A minibinder against ribosome recycling factor

Target, a gammaproteobacterial ribosome recycling factor (possibly a single domain): MFDIQLNSFVRRVEQTDELKALIKSSGAKLSRKGRSRNWRLQGNWQQFEVIIQHAHMKDEPSWQWVIEKLSTYKPKPKMEELVSIVRLSPAITLQKLIAQTDCTLVEARKAFDIAAWE

Starting binder, 80 residues: QEEEEKEEELRRKFVELADELKKKYGISTSYVFSFRRLVREGYSEEEILEVLEEEAEEFGLSKDQIKIVLEYIKELRKSQ

Predicted structure:
Amino acid sequence: MFDIQLNSFVRRVEQTDELKALIKSSGAKLSRKGRSRNWRLQGNWQQFEVIIQHAHMKDEPSWQWVIEKLSTYKPKPKMEELVSIVRLSPAITLQKLIAQTDCTLVEARKAFDIAAWE
Amino acid sequence: QEEEEKEEELRRKFVELADELKKKYGISTSYVFSFRRLVREGYSEEEILEVLEEEAEEFGLSKDQIKIVLEYIKELRKSQ
């Protein structure tokens, strides 16, 4: 469970009601403290991922600072996930795997080695 | 219609400002662009600075970078 401060939220986003609805539909909790301009967003990564994916579909630039904050909570990829990507993407390179997943070179090499043993 | 043109011009200027700040100082474009509405609605320099500071830590801005962003915003407003 993460707790995100969205300072001056209403004053910095366009189409605020639409973004609020998206956040609520993800299951994350959006609240403000009394009459504060500052808002609080609470959720887990699975909920944040939903918000990020749907917000990209809207392509509203004023939402991107929220998206960037949520993205910092992305968990590191597990080795199982890396291996799966390699197995499902036979043309993928080490460099492309690293770029897509933010894994280390060591992790990428290990994933390729494991994927080869299927 | 006239308001739509002014808003589009401000949006364009903010895109350019955010891109320049990213290129020169590595400052997040999403951080910078989020202040466009505050400028459009006429918030004071002091109010904008307060919000810049409130969000700076999460976006990794130093105090010098906050001042740089504020100066770019001030210059943009002079051209309005």
């Amino acid at each position: 469970m993460f707790d995100i401060q969205l300072n001056s939220f209403v004053r910095r986003v366009e189409q605020t009601d639409e973004l609020k609805a998206l956040i609520k539909s993800s299951g994350a909790k959006l609240s403000r403290k009394g009459r504060s301009r500052n808002w609080r967003l609470q959720g887990n990564w699975q909920q944040f991922e939903v918000i990020i994916q749907h917000a990209h579909m809207k392509d509203e630039p004023s939402w991107q600072w929220v998206i960037e904050k949520l993205s910092t909570y992305k968990p590191k990829p597990k080795m199982e996930e890396l291996v799966s990507i390699v197995r499902l993407s036979p043309a993928i390179t080490l460099q492309k795997l690293i770029a897509q997943t933010d894994c280390t070179l060591v992790e990428a090499r290990k994933a390729f080695d494991i994927a080869a043993w299927e | 219609q006239e308001e739509e043109e002014k808003e589009e011009e401000l949006r364009r200027k903010f895109v350019e400002l955010a891109d320049e700040l990213k290129k020169k100082y590595g400052i997040s474009t999403s951080y910078v662009f989020s202040f466009r509405r505050l400028v459009r609605e006429g918030y004071s320099e002091e109010e904008i600075l307060e919000v810049l500071e409130e969000e700076a830590e999460e976006f990794g801005l130093s105090k010098d970078q906050i001042k740089i962003v504020l100066e770019y915003i001030k210059e943009l407003r002079k051209s309005q």

The site combines two parts of the target. One runs from Asn7 to Thr16 and includes the charged Arg11, Arg12 and Glu14. The other, mostly helical, runs from Glu60 to Lys69 and includes Pro61, Gln64, Trp65 and Glu68. The starting binder meets them mainly with its second helix (Ser30 to Arg40) and its third (Val51 to Phe59). All structures and outcomes here are computed, not measured, and each effect comes from comparing predicted interfaces.

Each variant is built on the baseline, the best design up to that point, and compared with it. Replacements always refer to the binder.

The first variant combines Arg11Gln, Glu55Ile and Glu58Gln, and the result is predicted to bind far more loosely than the baseline. In the starting design, binder Glu55 hydrogen-bonds to target Asn7 and forms salt bridges with Arg12 and Lys69, while binder Glu58 also pairs with Lys69. Binder Arg11 only grazes target Pro61. The variant has no reliable docked position, plausibly because a basic patch loses its acidic partners, though the replacements cannot be judged separately.

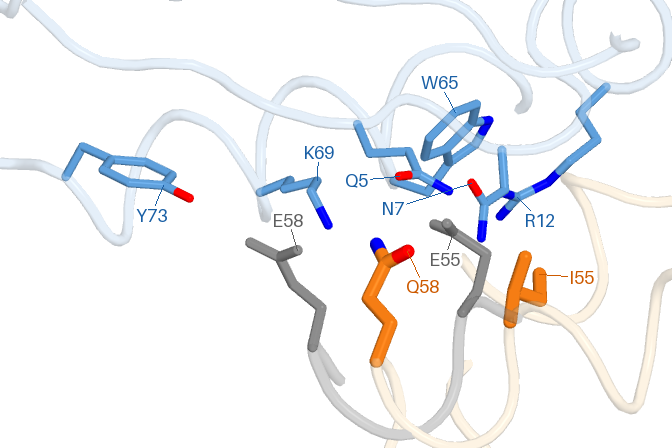
Glu55Ile and Glu58Gln near target Asn7, Arg12 and Lys69, with old side chains in gray, new ones in orange and target residues in blue. Here and below, any dashes link polar atoms that lie close in one sampled model; the text counts only contacts that most of the models share.

The Glu7Tyr variant looks like a far worse binder than the baseline in the prediction. Binder Glu7 sits in the first helix and has no lasting contact with the target, yet with tyrosine there the complex cannot be placed with confidence. The contacts do not explain this.

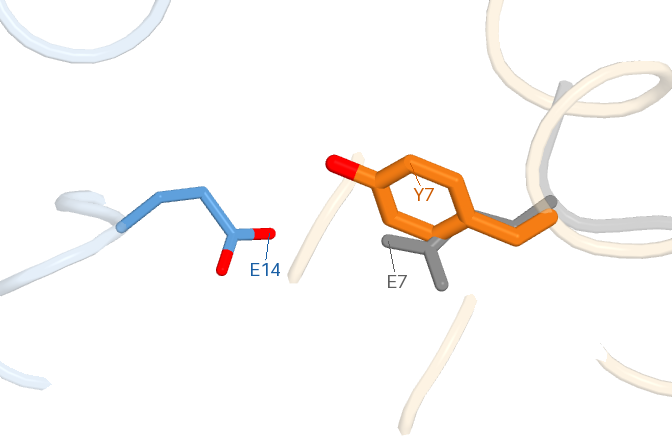
Glu7Tyr shown with target Glu14.

Predicted affinity after Arg37Lys stands above that of the baseline. Like the arginine, this second-helix lysine hydrogen-bonds to the backbone of target Val10 and Val13 and rests against Arg11. It also lies along Glu14 and gains a hydrogen bond to Thr16, suggesting that a compact ammonium group fits here better than a broad guanidinium. Elsewhere, binder Arg36 gains a salt bridge to target Glu60, while binder Ser28, Ser30 and Phe33 lose contact with target Glu68, Trp65 and Ser62, respectively. Lys37 is carried forward.

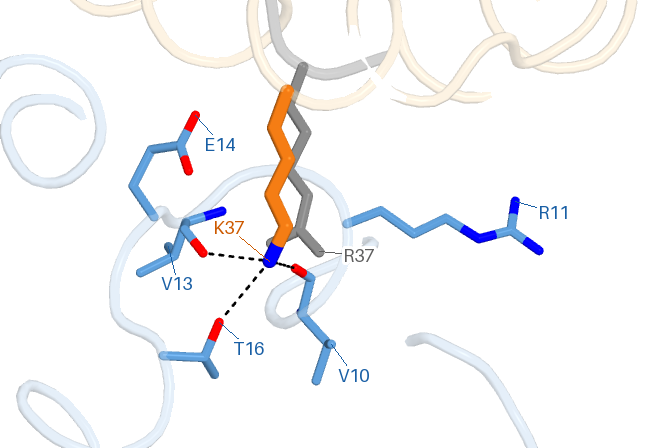
Arg37Lys among target Val10, Arg11, Val13, Glu14 and Thr16.

With Ser30Asn and Ser34Glu together, the modelled binder holds the target far more loosely than the baseline does. Both serines lie in the second helix. Ser30 hydrogen-bonds to target Glu68 beside Gln64, and Ser34 hydrogen-bonds to target Arg12 while nestling against Trp65. No dependable complex emerges, perhaps because the larger side chains crowd this close approach.

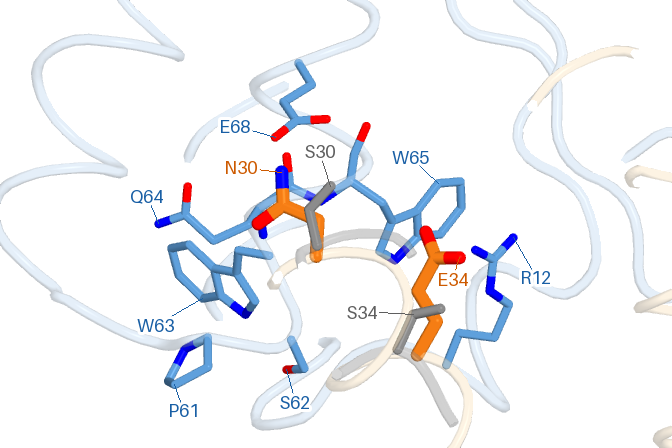
Ser30Asn and Ser34Glu, overlaid on the baseline pose, near target Arg12, Gln64, Trp65 and Glu68.

The Arg36Leu, Leu38Lys and Glu58Asp variant looks like a much worse binder in the model, and its placement is uncertain. Leucine cannot keep the salt bridges from binder Arg36 to target Glu14 and Glu60. Lysine puts a positive charge where binder Leu38 leans on target Arg11, and aspartate shortens the reach toward target Lys69. Any of these could contribute.

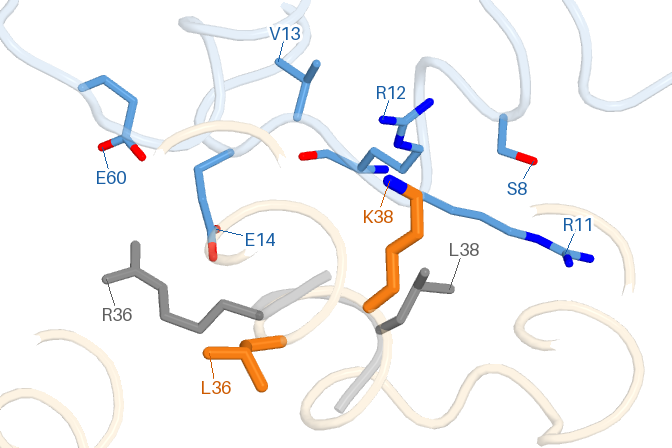
Arg36Leu and Leu38Lys, overlaid on the baseline pose, near target Arg11, Glu14 and Glu60.

Computed affinity after Ser34Glu and Glu55Thr falls far below the baseline's. Both original residues engage target Arg12, the serine by a hydrogen bond and the glutamate by a salt bridge. The variant finds no convincing way to dock, so an acid at position 34 apparently cannot stand in for the one at 55.

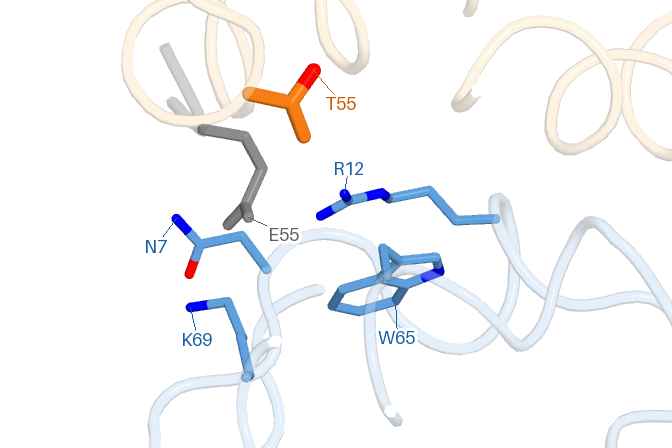
Glu55Thr near target Asn7, Arg12, Trp65 and Lys69.

Arg36Gln and Phe59Tyr are evaluated together, and the resulting binder is predicted to be tighter than the baseline. Gln36 gives up the salt bridges to target Glu14 and Glu60 and only brushes Glu14. At the end of the third helix, Phe59 lies against target Trp65, whereas Tyr59 makes just glancing contact with Trp65 and Glu68. Binder Ser30 regains its contact with Trp65, but binder Glu55 loses some contact with Asn7 and its salt bridge to Lys69. These changes do not readily explain the gain, though they suggest the Arg36 salt bridges are dispensable. Both replacements join the baseline.

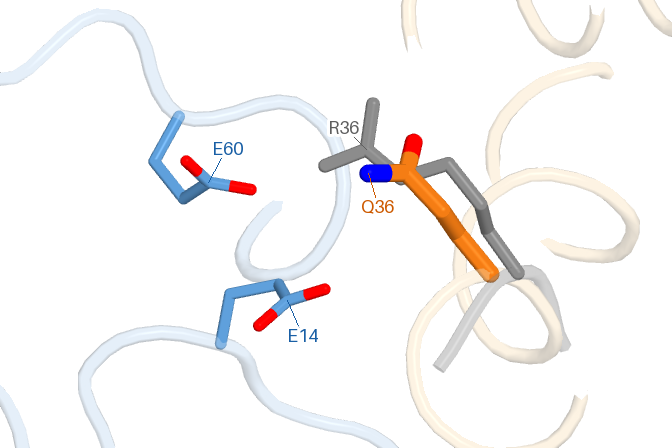
Arg36Gln near target Glu14 and Glu60.

The Phe33Lys and Gln36His variant is predicted to be a far worse binder than the baseline, with no trustworthy pose. Binder Phe33 covers target Pro61, a natural pairing of aromatic and proline rings, whereas Gln36 has little contact to lose. Trading the ring for a charged chain is the likelier cause, though it is not tested alone.

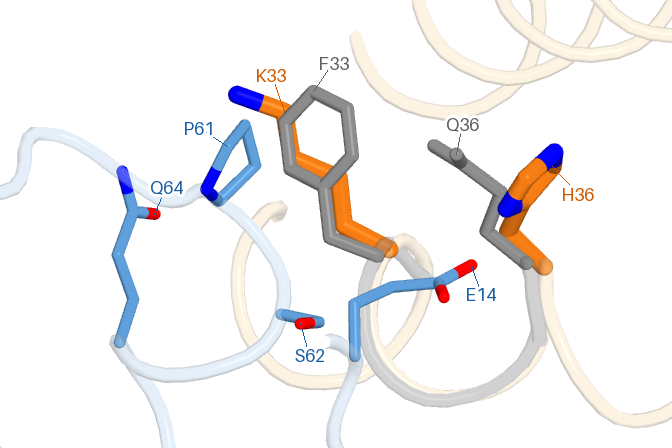
Phe33Lys and Gln36His near target Glu14, Pro61, Ser62 and Gln64.

Predicted affinity after Tyr43Glu stands about level with the baseline's. In the loop after the binder's second helix, the tyrosine lies against target Arg11, and the glutamate forms a salt bridge with it instead. One reasonable way of meeting an arginine seems to be exchanged for another, and the baseline is unchanged.

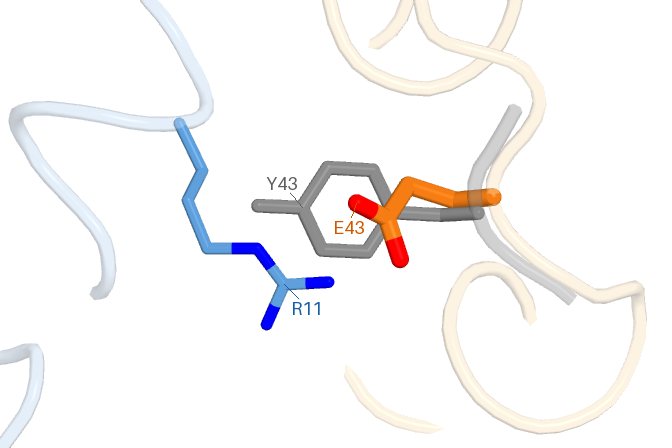
Tyr43Glu beside target Arg11.

Pairing Tyr43Glu with Glu53Lys gives a binder expected to be about as tight as the baseline. Glu43 again pairs with target Arg11, and binder Glu47 now does so too. Position 53, in the third helix, makes no consistent contact with either side chain. More charge pairing at Arg11 brings no evident benefit, and neither replacement is kept at this point.

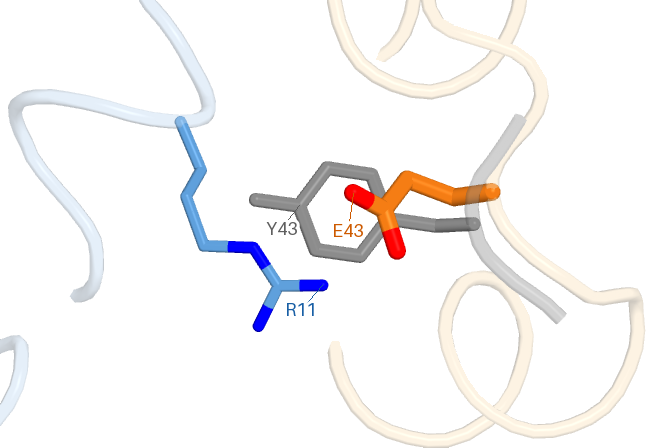
Tyr43Glu and its neighbor on the target, Arg11.

The Arg11Lys, Ser30Ala and Glu55Met variant looks like a worse binder than the baseline in the prediction. Binder Arg11 by now has a salt bridge to target Glu60, which lysine hardly reaches. Ala30 still sits against target Gln64 and Trp65 but cannot hydrogen-bond to Glu68. Met55 stays against target Arg12, without the salt bridge or the hydrogen bond to Asn7. Binder Thr29 gains a hydrogen bond to Gln64, while binder Val51 and Glu54 lose contacts. Keeping the shape seemingly does not make up for the lost polar bonds.

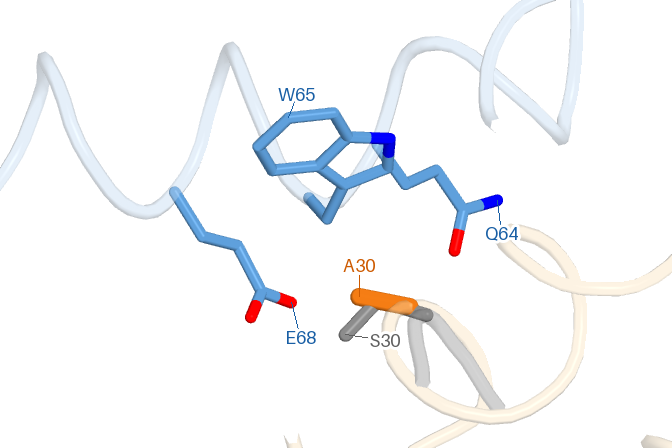
Ser30Ala near target Gln64, Trp65 and Glu68.

Modelled affinity after Arg11Lys, Tyr43Glu and Val51Phe stands above the baseline's. Binder Lys11 makes no steady contact, and Glu43 pairs with target Arg11. In the third helix, Val51 touches only target Arg12, whereas Phe51 spreads across target Ser8, Arg11 and Arg37. Binder Thr29 and Phe33 gain contacts with target Gln64, while Glu54 and Glu55 let go of the Asn7 and Ser8 region. Aromatic rings sit well against arginines, and Tyr43Glu alone makes little difference, so Phe51 is a likely contributor, although it is not isolated. All three replacements are carried forward.

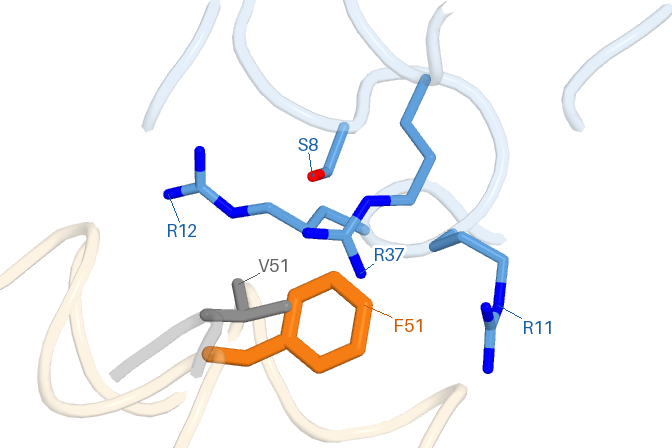
Val51Phe among target Ser8, Arg11, Arg12 and Arg37.

With Phe33Tyr and Ser34Val, the binder is predicted to be far looser than the baseline, and the model cannot settle on a complex. Tyrosine adds a hydroxyl to the ring that lies on target Pro61 and Gln64. Valine removes the hydroxyl that bonds to target Arg12 and adds a branch beside Trp65. Either could upset a snug fit.

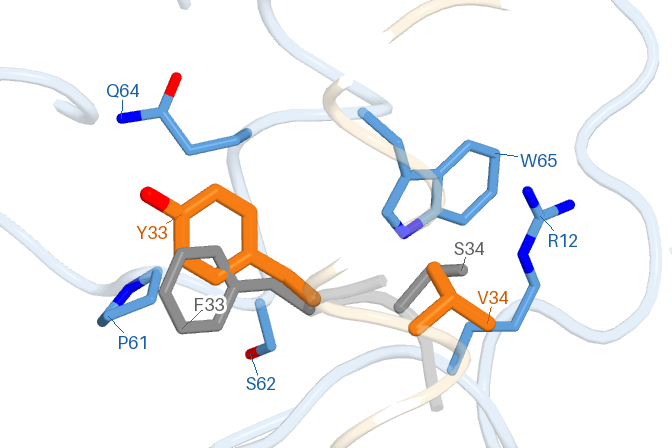
Phe33Tyr and Ser34Val near target Arg12, Pro61, Gln64 and Trp65.

The Leu38Ile, Phe51Trp and Glu58Arg variant looks like a far worse binder in the model, with no credible docking. Isoleucine and tryptophan reshape the surface that binder Leu38 and Phe51 offer to target Arg11. Arginine replaces the salt bridge to target Lys69 with a likely repulsion. Fit, charge or both may be responsible.

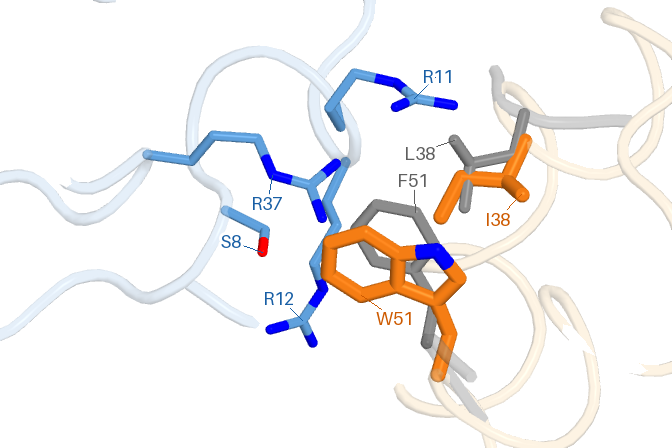
Leu38Ile and Phe51Trp near target Ser8, Arg11, Arg12 and Arg37.

Predicted affinity after Ser34Glu, Phe51Met and Glu55Leu lies far below the baseline's, and the pose is unreliable. The variant removes the ring that meets target Ser8, Arg11 and Arg37, along with both the serine and the glutamate that hold target Arg12. Disturbing both sides of this arginine-rich patch is probably too much.

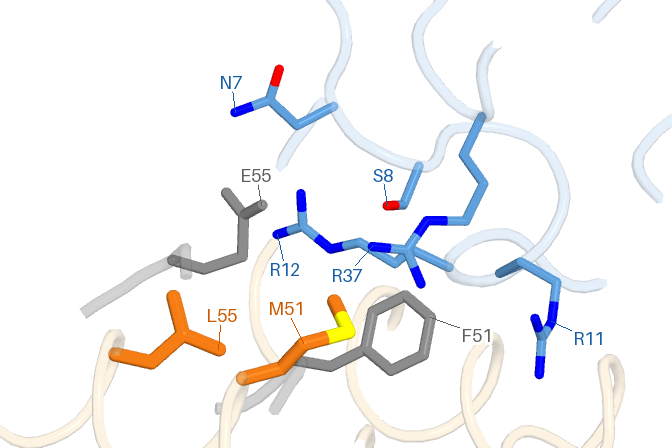
Phe51Met and Glu55Leu, overlaid on the baseline pose, near target Ser8, Arg11, Arg12 and Arg37.

Ser30His with Glu43Gln yields a binder predicted to be far looser than the baseline. His30 keeps the hydrogen bond to target Glu68 and the contacts with Gln64 and Trp65, but binder Thr29 and Phe33 lose touch with Gln64, as if the larger ring pushes them away. Gln43 loses the salt bridge and only skims target Arg11. The two effects cannot be separated.

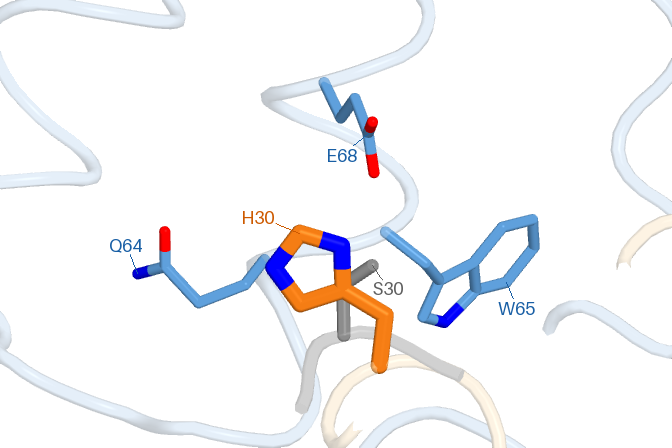
Ser30His near target Gln64, Trp65 and Glu68.

The best design overall carries Arg11Lys, Arg36Gln, Arg37Lys, Tyr43Glu, Val51Phe and Phe59Tyr. It is predicted to bind far better than the starting design, through a confidently modelled interface.

Final binder: QEEEEKEEELKRKFVELADELKKKYGISTSYVFSFQKLVREGESEEEILEFLEEEAEEYGLSKDQIKIVLEYIKELRKSQ

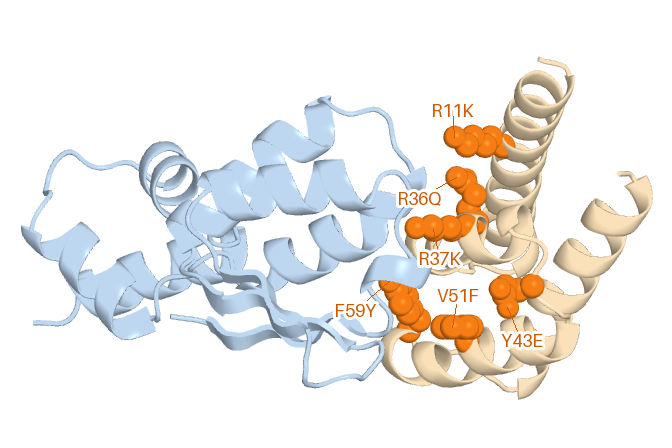
The final complex, with the target in pale blue, the binder in pale orange and side chains that differ from the start as orange spheres.

Against this target, the predictions favor a second helix with lysine at 37, reaching the backbone of target Val10 and Val13 as well as Thr16. This is the only gain traced to a single replacement. They also favor small serines at 30 and 34, bonding to target Glu68 and Arg12, and phenylalanine at 33 over Pro61 and Gln64. Binder Thr29 and Arg40 add polar bonds to target Gln64 and Glu14, and position 36 needs no charge.

On the target's basic face, the favored arrangement has Leu38 and Phe51 against Arg11, either tyrosine or glutamate at 43, and binder glutamates 54, 55 and 58 paired with target Arg37, Arg12 and Lys69, respectively. The predictions argue against enlarging the serines, replacing Phe33, giving up the glutamates at 55 and 58, or putting positive charge opposite this face, although all of that evidence comes from combined replacements. They also disfavor tyrosine at binder position 7, for reasons the contacts leave open.